Substitutions in an antibody Fv designed against a Herbidospora CATRA-associated small protein

The target is a CATRA-Associated Small Protein domain-containing protein from Herbidospora, possibly one domain of it.

Target sequence: MTAHDDLLDLAADIAQWRVPPEQWERIGGLLEQAAASLDEPAALRLVLEELENAGQGRITKIGTPPIVPPPPPVRERLNQLVHALSGPKK

Starting Fv, numbered sequentially along each chain (VH or VL marks a binder residue): VH: EVQLVESGGGLVQPGGSLRLSCAASGFTLKIYEIHWVRQAPGKGLEWVAYINAKLGVTSYADSVKGRFTISADTSKNTAYLQMNSLRAEDTAVYYCARIEFGSGGGGLLYLQYWGQGTLVTVSS VL: DIQMTQSPSSLSASVGDRVTITCRASQSIGDYLAWYQQKPGKAPKLLIYSASTLQSGVPSRFSGSRSGTDFTLTISSLQPEDFATYYCQQVYDPDPWTFGQGTKVEIK

All structures and binding effects here are computed, not measured.

Problem. What happens when VH Lys54→Glu is made in CDR-H2?

Solution. The mutant is predicted to bind better and becomes the parent sequence. Lysine packs against target Val82; glutamate keeps this contact and adds a hydrogen bond to target Ser86. The backbone of VH Leu108 also gains one to target Asn79. A carboxylate is a good partner for a serine hydroxyl, which may explain the gain.

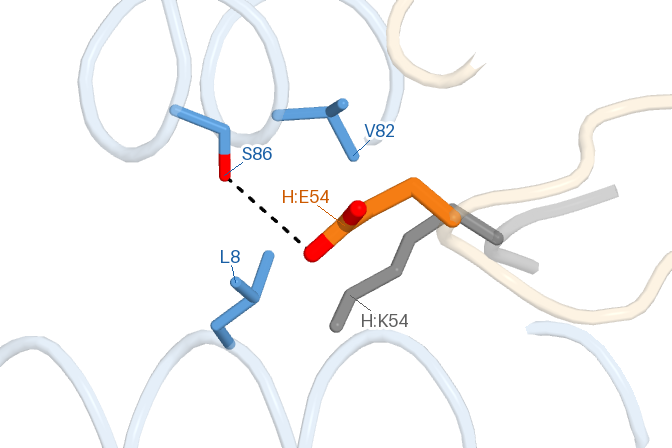
VH Lys54→Glu with target Leu8, Val82 and Ser86, showing the old side chain in gray, the new in orange and the target in blue. Dashes in these pictures mark polar contacts in a single prediction; the description keeps to bonds found in a majority of the models.

Problem. How does VL Asp93→Asn, in CDR-L3, compare with the parent sequence?

Solution. It scores above the parent sequence and is carried forward. The substitution removes a negative charge at almost constant size, but neither residue touches the target steadily, so the contacts do not explain the result.

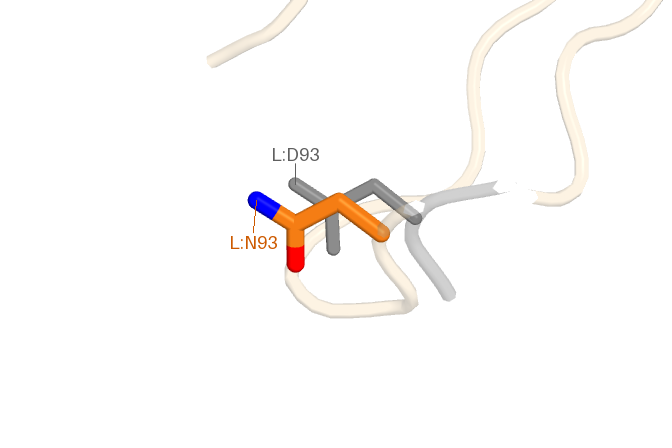
VL Asp93→Asn, with no target residue near enough to be drawn.

Problem. What follows from combining VH Glu54→Gln and VH Leu55→Phe in CDR-H2?

Solution. The pair is predicted to impair binding severely and is dropped. Glutamine keeps target Val82 but loses target Leu8 and the hydrogen bond to Ser86. Leucine packs against target Ala11, Ala12 and Val82; phenylalanine adds Ala15, Leu78 and a backbone hydrogen bond to Gln16. Elsewhere, VH Tyr32 leaves target His83 and VH Phe101 reaches target Asn79. The ring may crowd the site despite touching more of it, though this mutant cannot separate the two substitutions.

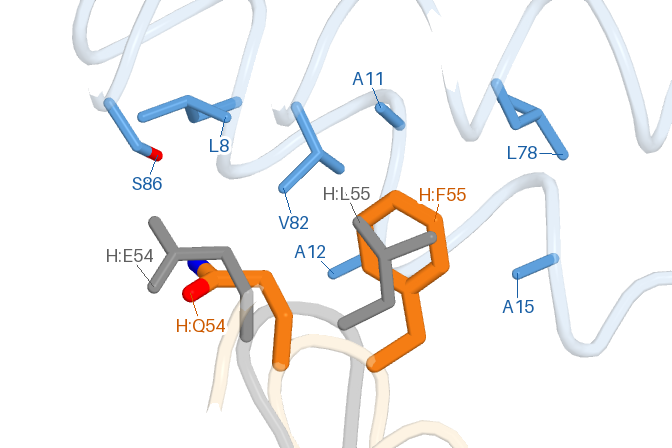
VH Glu54→Gln and VH Leu55→Phe with target Leu8, Ala11, Ala12, Ala15, Leu78, Val82 and Ser86.

Problem. How does a mutant with VH Leu55→Arg and, in CDR-L3, VL Pro94→Ser fare?

Solution. It scores far below the parent sequence, and no reliable complex is modelled. In the parent sequence, VH Leu55 lies on a nonpolar patch and VL Pro94 against target Arg75. A long, charged arginine probably suits that patch poorly, and serine could loosen the loop that proline stiffens. Either or both may be responsible.

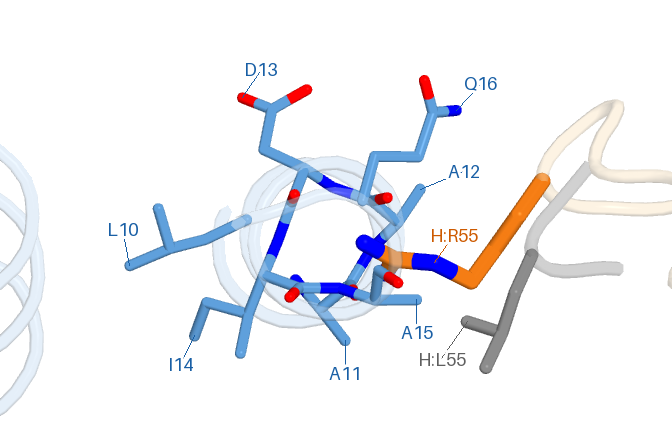
VH Leu55→Arg laid onto the parent pose, with target residues Leu10 through Gln16.

Problem. What is the effect of VH Phe101→Trp together with VH Gly106→Asn, both in CDR-H3?

Solution. The combination is predicted to be neutral, so the parent sequence stays. Tryptophan keeps phenylalanine's contact with target His83 and extends to Asn79 and Gln80. Glycine only grazes target Glu76, and asparagine finds no lasting partner. Both may be tolerated, or their effects may cancel.

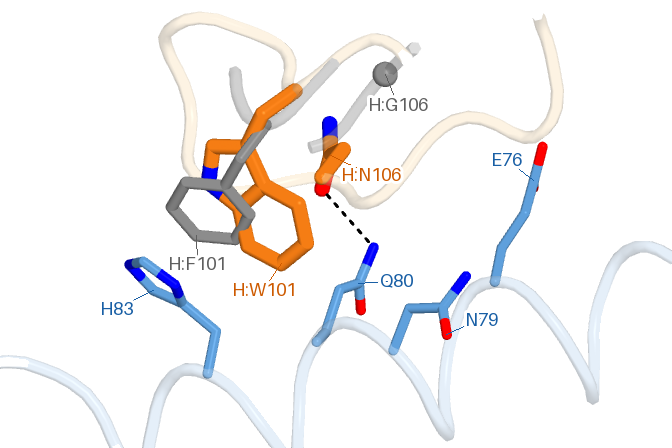
VH Phe101→Trp and VH Gly106→Asn with target Glu76, Asn79, Gln80 and His83.

Problem. What does the exchange of isomers VH Leu55→Ile do?

Solution. It is computed to be strongly unfavorable and is not kept. Isoleucine holds target Ala12 and Val82 but loses Ala11, while VH Ile31 slips off target Val82. Isoleucine is about as hydrophobic as leucine but branches closer to the backbone, so this patch appears to select for shape as well as nonpolar character.

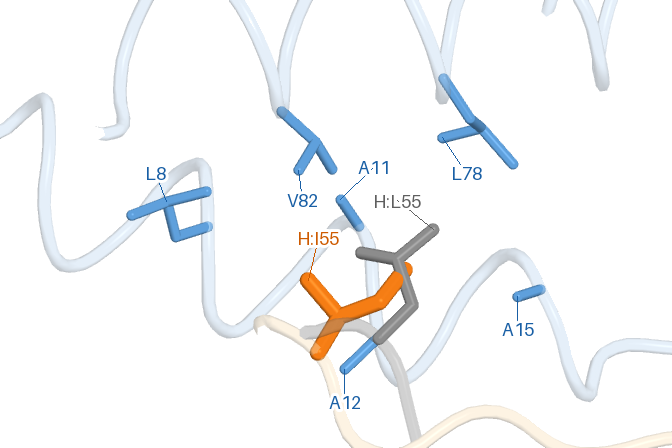
VH Leu55→Ile with target Leu8, Ala11, Ala12, Ala15, Leu78 and Val82.

Problem. How does VH Phe101→Trp behave alone?

Solution. It scores level with the parent sequence, which is retained. Either ring rests against target His83, and the larger one reaches nothing new here. This suggests that VH Gly106→Asn also had little effect in the earlier pair.

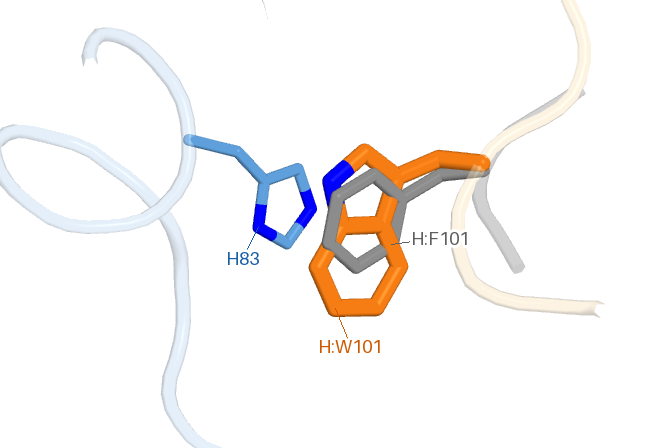
VH Phe101→Trp with target His83.

Problem. What comes of VH Tyr32→Glu in CDR-H1?

Solution. The mutant is predicted to bind worse and is set aside. Tyrosine's packing against target His83 gives way to a hydrogen bond with it. VH Glu33 loses its hydrogen bond to target Asn79 and VH Leu108 leaves target Glu76, while VH Phe101 gains Asn79. The new bond may not repay the cost of placing another carboxylate at the interface beside VH Glu33.

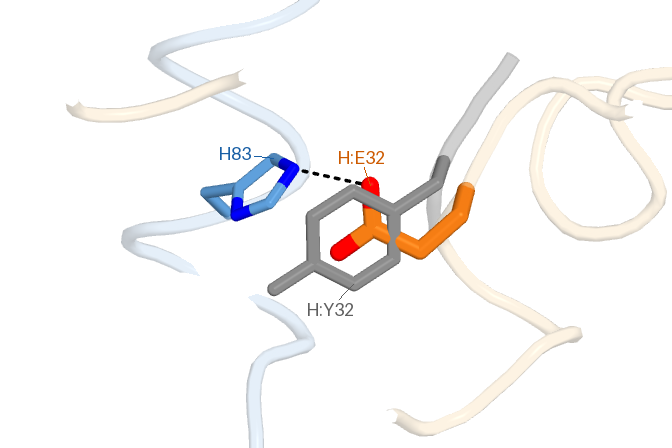
VH Tyr32→Glu with target His83.

Problem. How do VH Gly105→Ser in CDR-H3 and VL Tyr92→Ile in CDR-L3 perform together?

Solution. They are predicted to be deleterious, and neither is kept. Glycine brushes target Glu76 and Gln80, and serine only Gln80. Isoleucine packs against target Pro72, as tyrosine does. These small differences do not reveal which substitution matters.

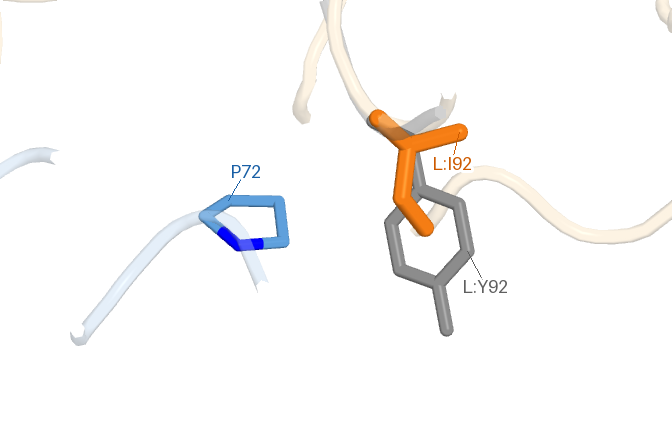
VL Tyr92→Ile with target Pro72.

Problem. What does VL Tyr92→Ile do by itself?

Solution. It scores below the parent sequence, so it is enough to cause a loss without VH Gly105→Ser, and tyrosine stays. The contact with target Pro72 survives and offers no explanation. Aromatic faces often stack well on proline rings, however, and a branched aliphatic side chain may be a poorer match.

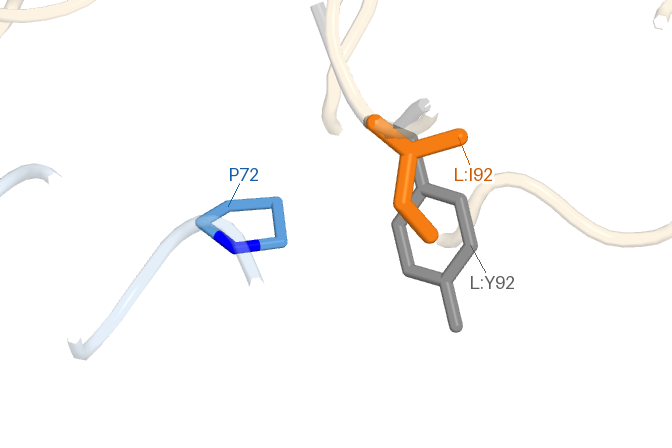
VL Tyr92→Ile, as a single substitution, with target Pro72.

Problem. What happens when the side chain is shortened in VH Tyr32→Ala?

Solution. Predicted binding is about unchanged, and the parent sequence stands. Alanine has no steady target contact, and VH Phe101 shifts from target His83 to Asn79 and Val82. VH Glu33 again loses its hydrogen bond to Asn79. The tyrosine ring thus seems dispensable, and the earlier cost of glutamate more likely comes from its charge than from the missing ring or that lost bond.

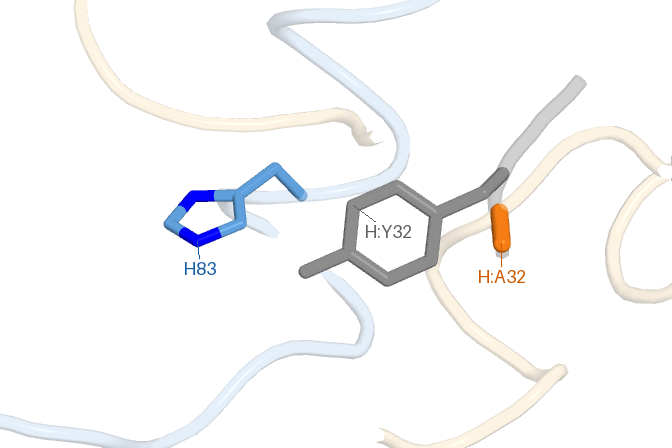
VH Tyr32→Ala with target His83.

Problem. What is the result of pairing VH Glu54→Arg with VH Phe101→Ile?

Solution. The pair is computed to be unfavorable and is discarded. Arginine still packs against target Leu8 and Val82 but makes no hydrogen bond to Ser86, while isoleucine keeps the contact with target His83. Lysine and glutamine at VH position 54 also lack that bond, which fits a preference for glutamate, but the loss of the aromatic ring could contribute too.

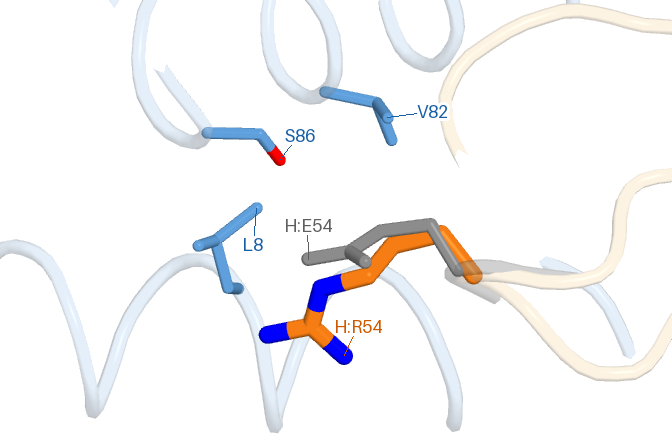
VH Glu54→Arg with target Leu8, Val82 and Ser86.

Problem. How does VH Leu108→Met, in CDR-H3, affect the design?

Solution. It is predicted to be neutral and is not adopted. Methionine reproduces leucine's packing against target Glu76, Asn79 and Gln80 and its backbone hydrogen bond to Asn79. VH Tyr32 gains a hydrogen bond to target His83, with no evident benefit. Either nonpolar side chain of this size appears to serve.

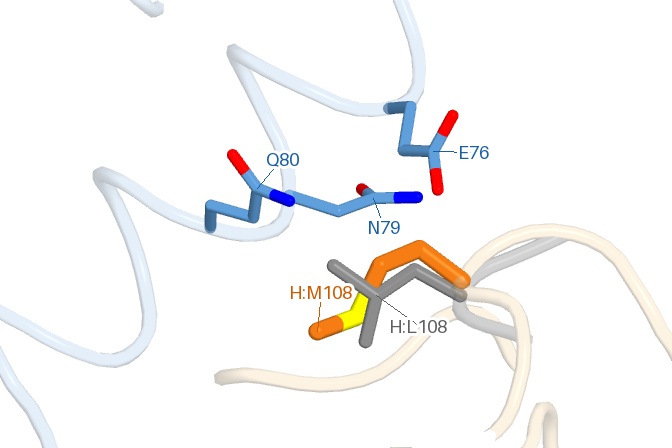
VH Leu108→Met with target Glu76, Asn79 and Gln80.

Problem. What follows from VH Glu33→Asn in CDR-H1?

Solution. The mutant is predicted to bind much worse, with no dependable pose, and is rejected. Glutamate hydrogen-bonds to target Asn79 in the parent sequence and also forms a salt bridge with target Arg75 in the starting design. Asparagine is shorter and uncharged. Since losing the Asn79 bond was tolerated in the VH Tyr32→Ala mutant, the charge or reach of glutamate probably matters more than that bond.

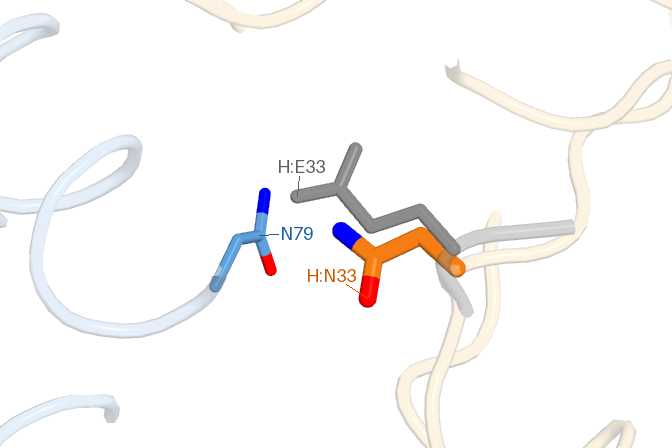
VH Glu33→Asn laid onto the parent pose, with target Asn79.

Problem. How does the design respond to VL Tyr92→Asn?

Solution. The substitution is predicted to be highly deleterious, so tyrosine remains. The mutant cannot be placed on the target with confidence. A small polar amide offers little surface to target Pro72, and the order of tyrosine, then isoleucine, then asparagine suggests that this position favors a broad, largely nonpolar face.

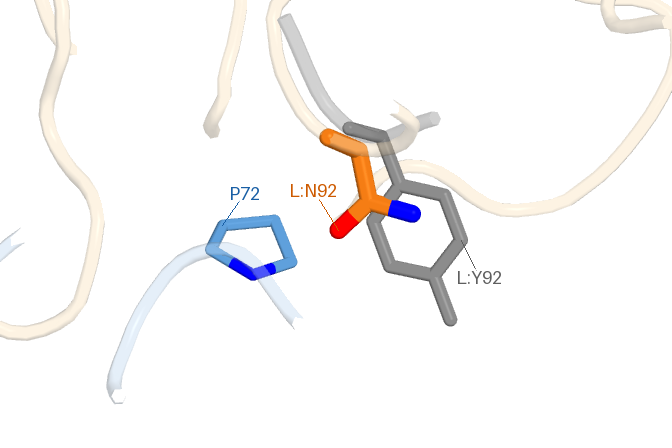
VL Tyr92→Asn laid onto the parent pose, with target Pro72.

Problem. What happens with VH Ile31→Leu in CDR-H1 plus VH Ile99→Leu in CDR-H3?

Solution. The pair is predicted to improve binding greatly, and the mutant becomes the parent sequence. VH Leu31 keeps the backbone hydrogen bond to target His83 and the packing on Ser86, and trades Val82 for packing on His83 and Gly87. VH Leu99 lightly touches target Arg75 as well as the Asn79 that isoleucine grazed.

Elsewhere, VH Val57 gains target Ala15 and VH Phe101 gains Asn79 and Gln80, while VH Leu108 loses its packing on Glu76 and Gln80 and its backbone bond to Asn79. Moving the side-chain branches outward may let the loops settle better against the target helices, but neither substitution can be credited alone.

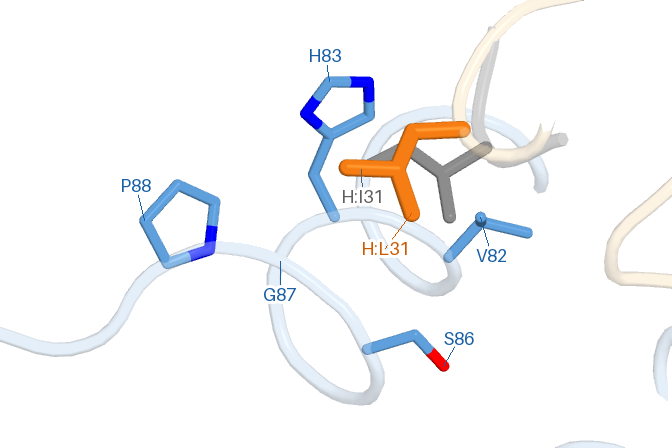
VH Ile31→Leu with target Val82, His83, Ser86, Gly87 and Pro88.

Problem. What does VH Leu55→Phe do as a single substitution in this parent sequence?

Solution. The mutant scores far below it, gives no trustworthy pose and is dropped. Leucine here fits against target Leu8, Ala11, Ala12 and Val82, where a rigid ring is probably too bulky. Phenylalanine could therefore account for the loss seen when it was paired with VH Glu54→Gln, although the background differs.

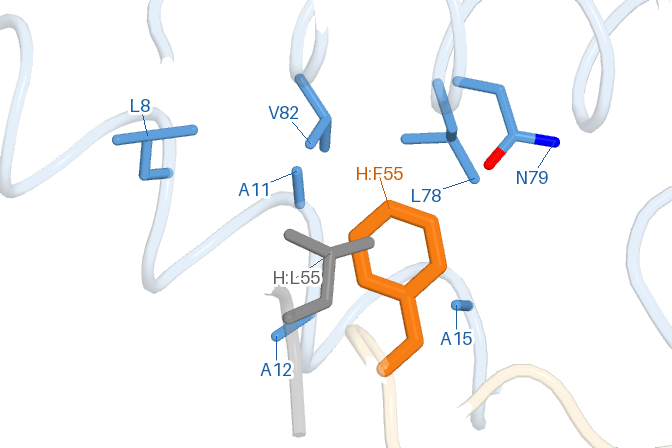
VH Leu55→Phe with target Leu8, Ala11, Ala12, Ala15, Leu78, Asn79 and Val82.

Problem. What is the effect of VH Ser103→Asp in CDR-H3?

Solution. It is computed to make little difference, and serine stays. The backbone of serine hydrogen-bonds to target Gln80, whereas aspartate only skims Glu76 and Gln80. That bond seems not to be essential.

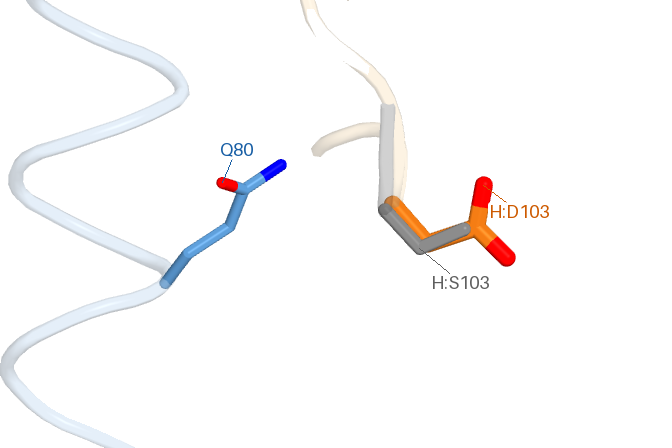
VH Ser103→Asp with target Gln80.

The best design overall carries VH Ile31→Leu, VH Lys54→Glu, VH Ile99→Leu and VL Asp93→Asn. It is predicted to bind far better than the starting Fv, with a confidently modelled interface.

Final sequence: VH: EVQLVESGGGLVQPGGSLRLSCAASGFTLKLYEIHWVRQAPGKGLEWVAYINAELGVTSYADSVKGRFTISADTSKNTAYLQMNSLRAEDTAVYYCARLEFGSGGGGLLYLQYWGQGTLVTVSS VL: DIQMTQSPSSLSASVGDRVTITCRASQSIGDYLAWYQQKPGKAPKLLIYSASTLQSGVPSRFSGSRSGTDFTLTISSLQPEDFATYYCQQVYNPDPWTFGQGTKVEIK

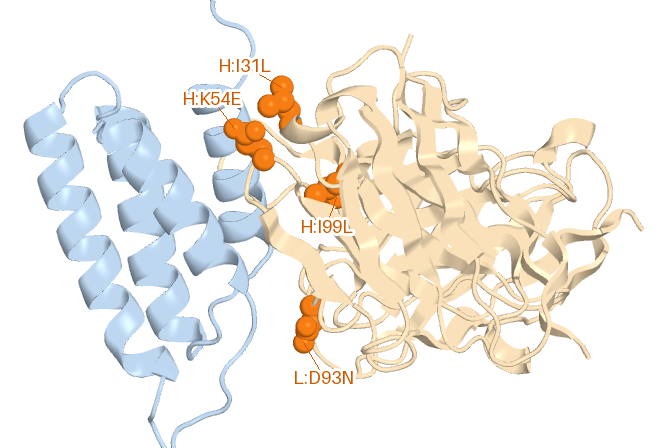
The final complex, with the target in pale blue, the binder in pale orange and the side chains that differ from the start as orange spheres.

The predictions favor leucine at VH position 55, fitted to the nonpolar patch of target Leu8, Ala11, Ala12 and Val82. They favor glutamate at VH position 33, facing target Arg75 and Asn79, and at VH position 54, accepting a hydrogen bond from target Ser86. Leucines at VH positions 31 and 99 are favored as a pair, the former lying on target His83, Ser86 and Gly87. Tyrosine is preferred at VL position 92, although in the final model target Pro72 is covered by VL Tyr32 and VH Leu109. Asparagine is preferred to aspartate at VL position 93, for no visible reason.

In that model, the glycine-rich backbone of CDR-H3 hydrogen-bonds to target Glu76 and Gln80, and VL Asp95 forms a salt bridge with target Arg18. There appears to be latitude for alanine at VH position 32, tryptophan at 101, aspartate at 103 and methionine at 108. The predictions argue against isoleucine, phenylalanine and probably arginine at VH position 55, glutamate at VH position 32, asparagine at VH position 33, and isoleucine or asparagine at VL position 92.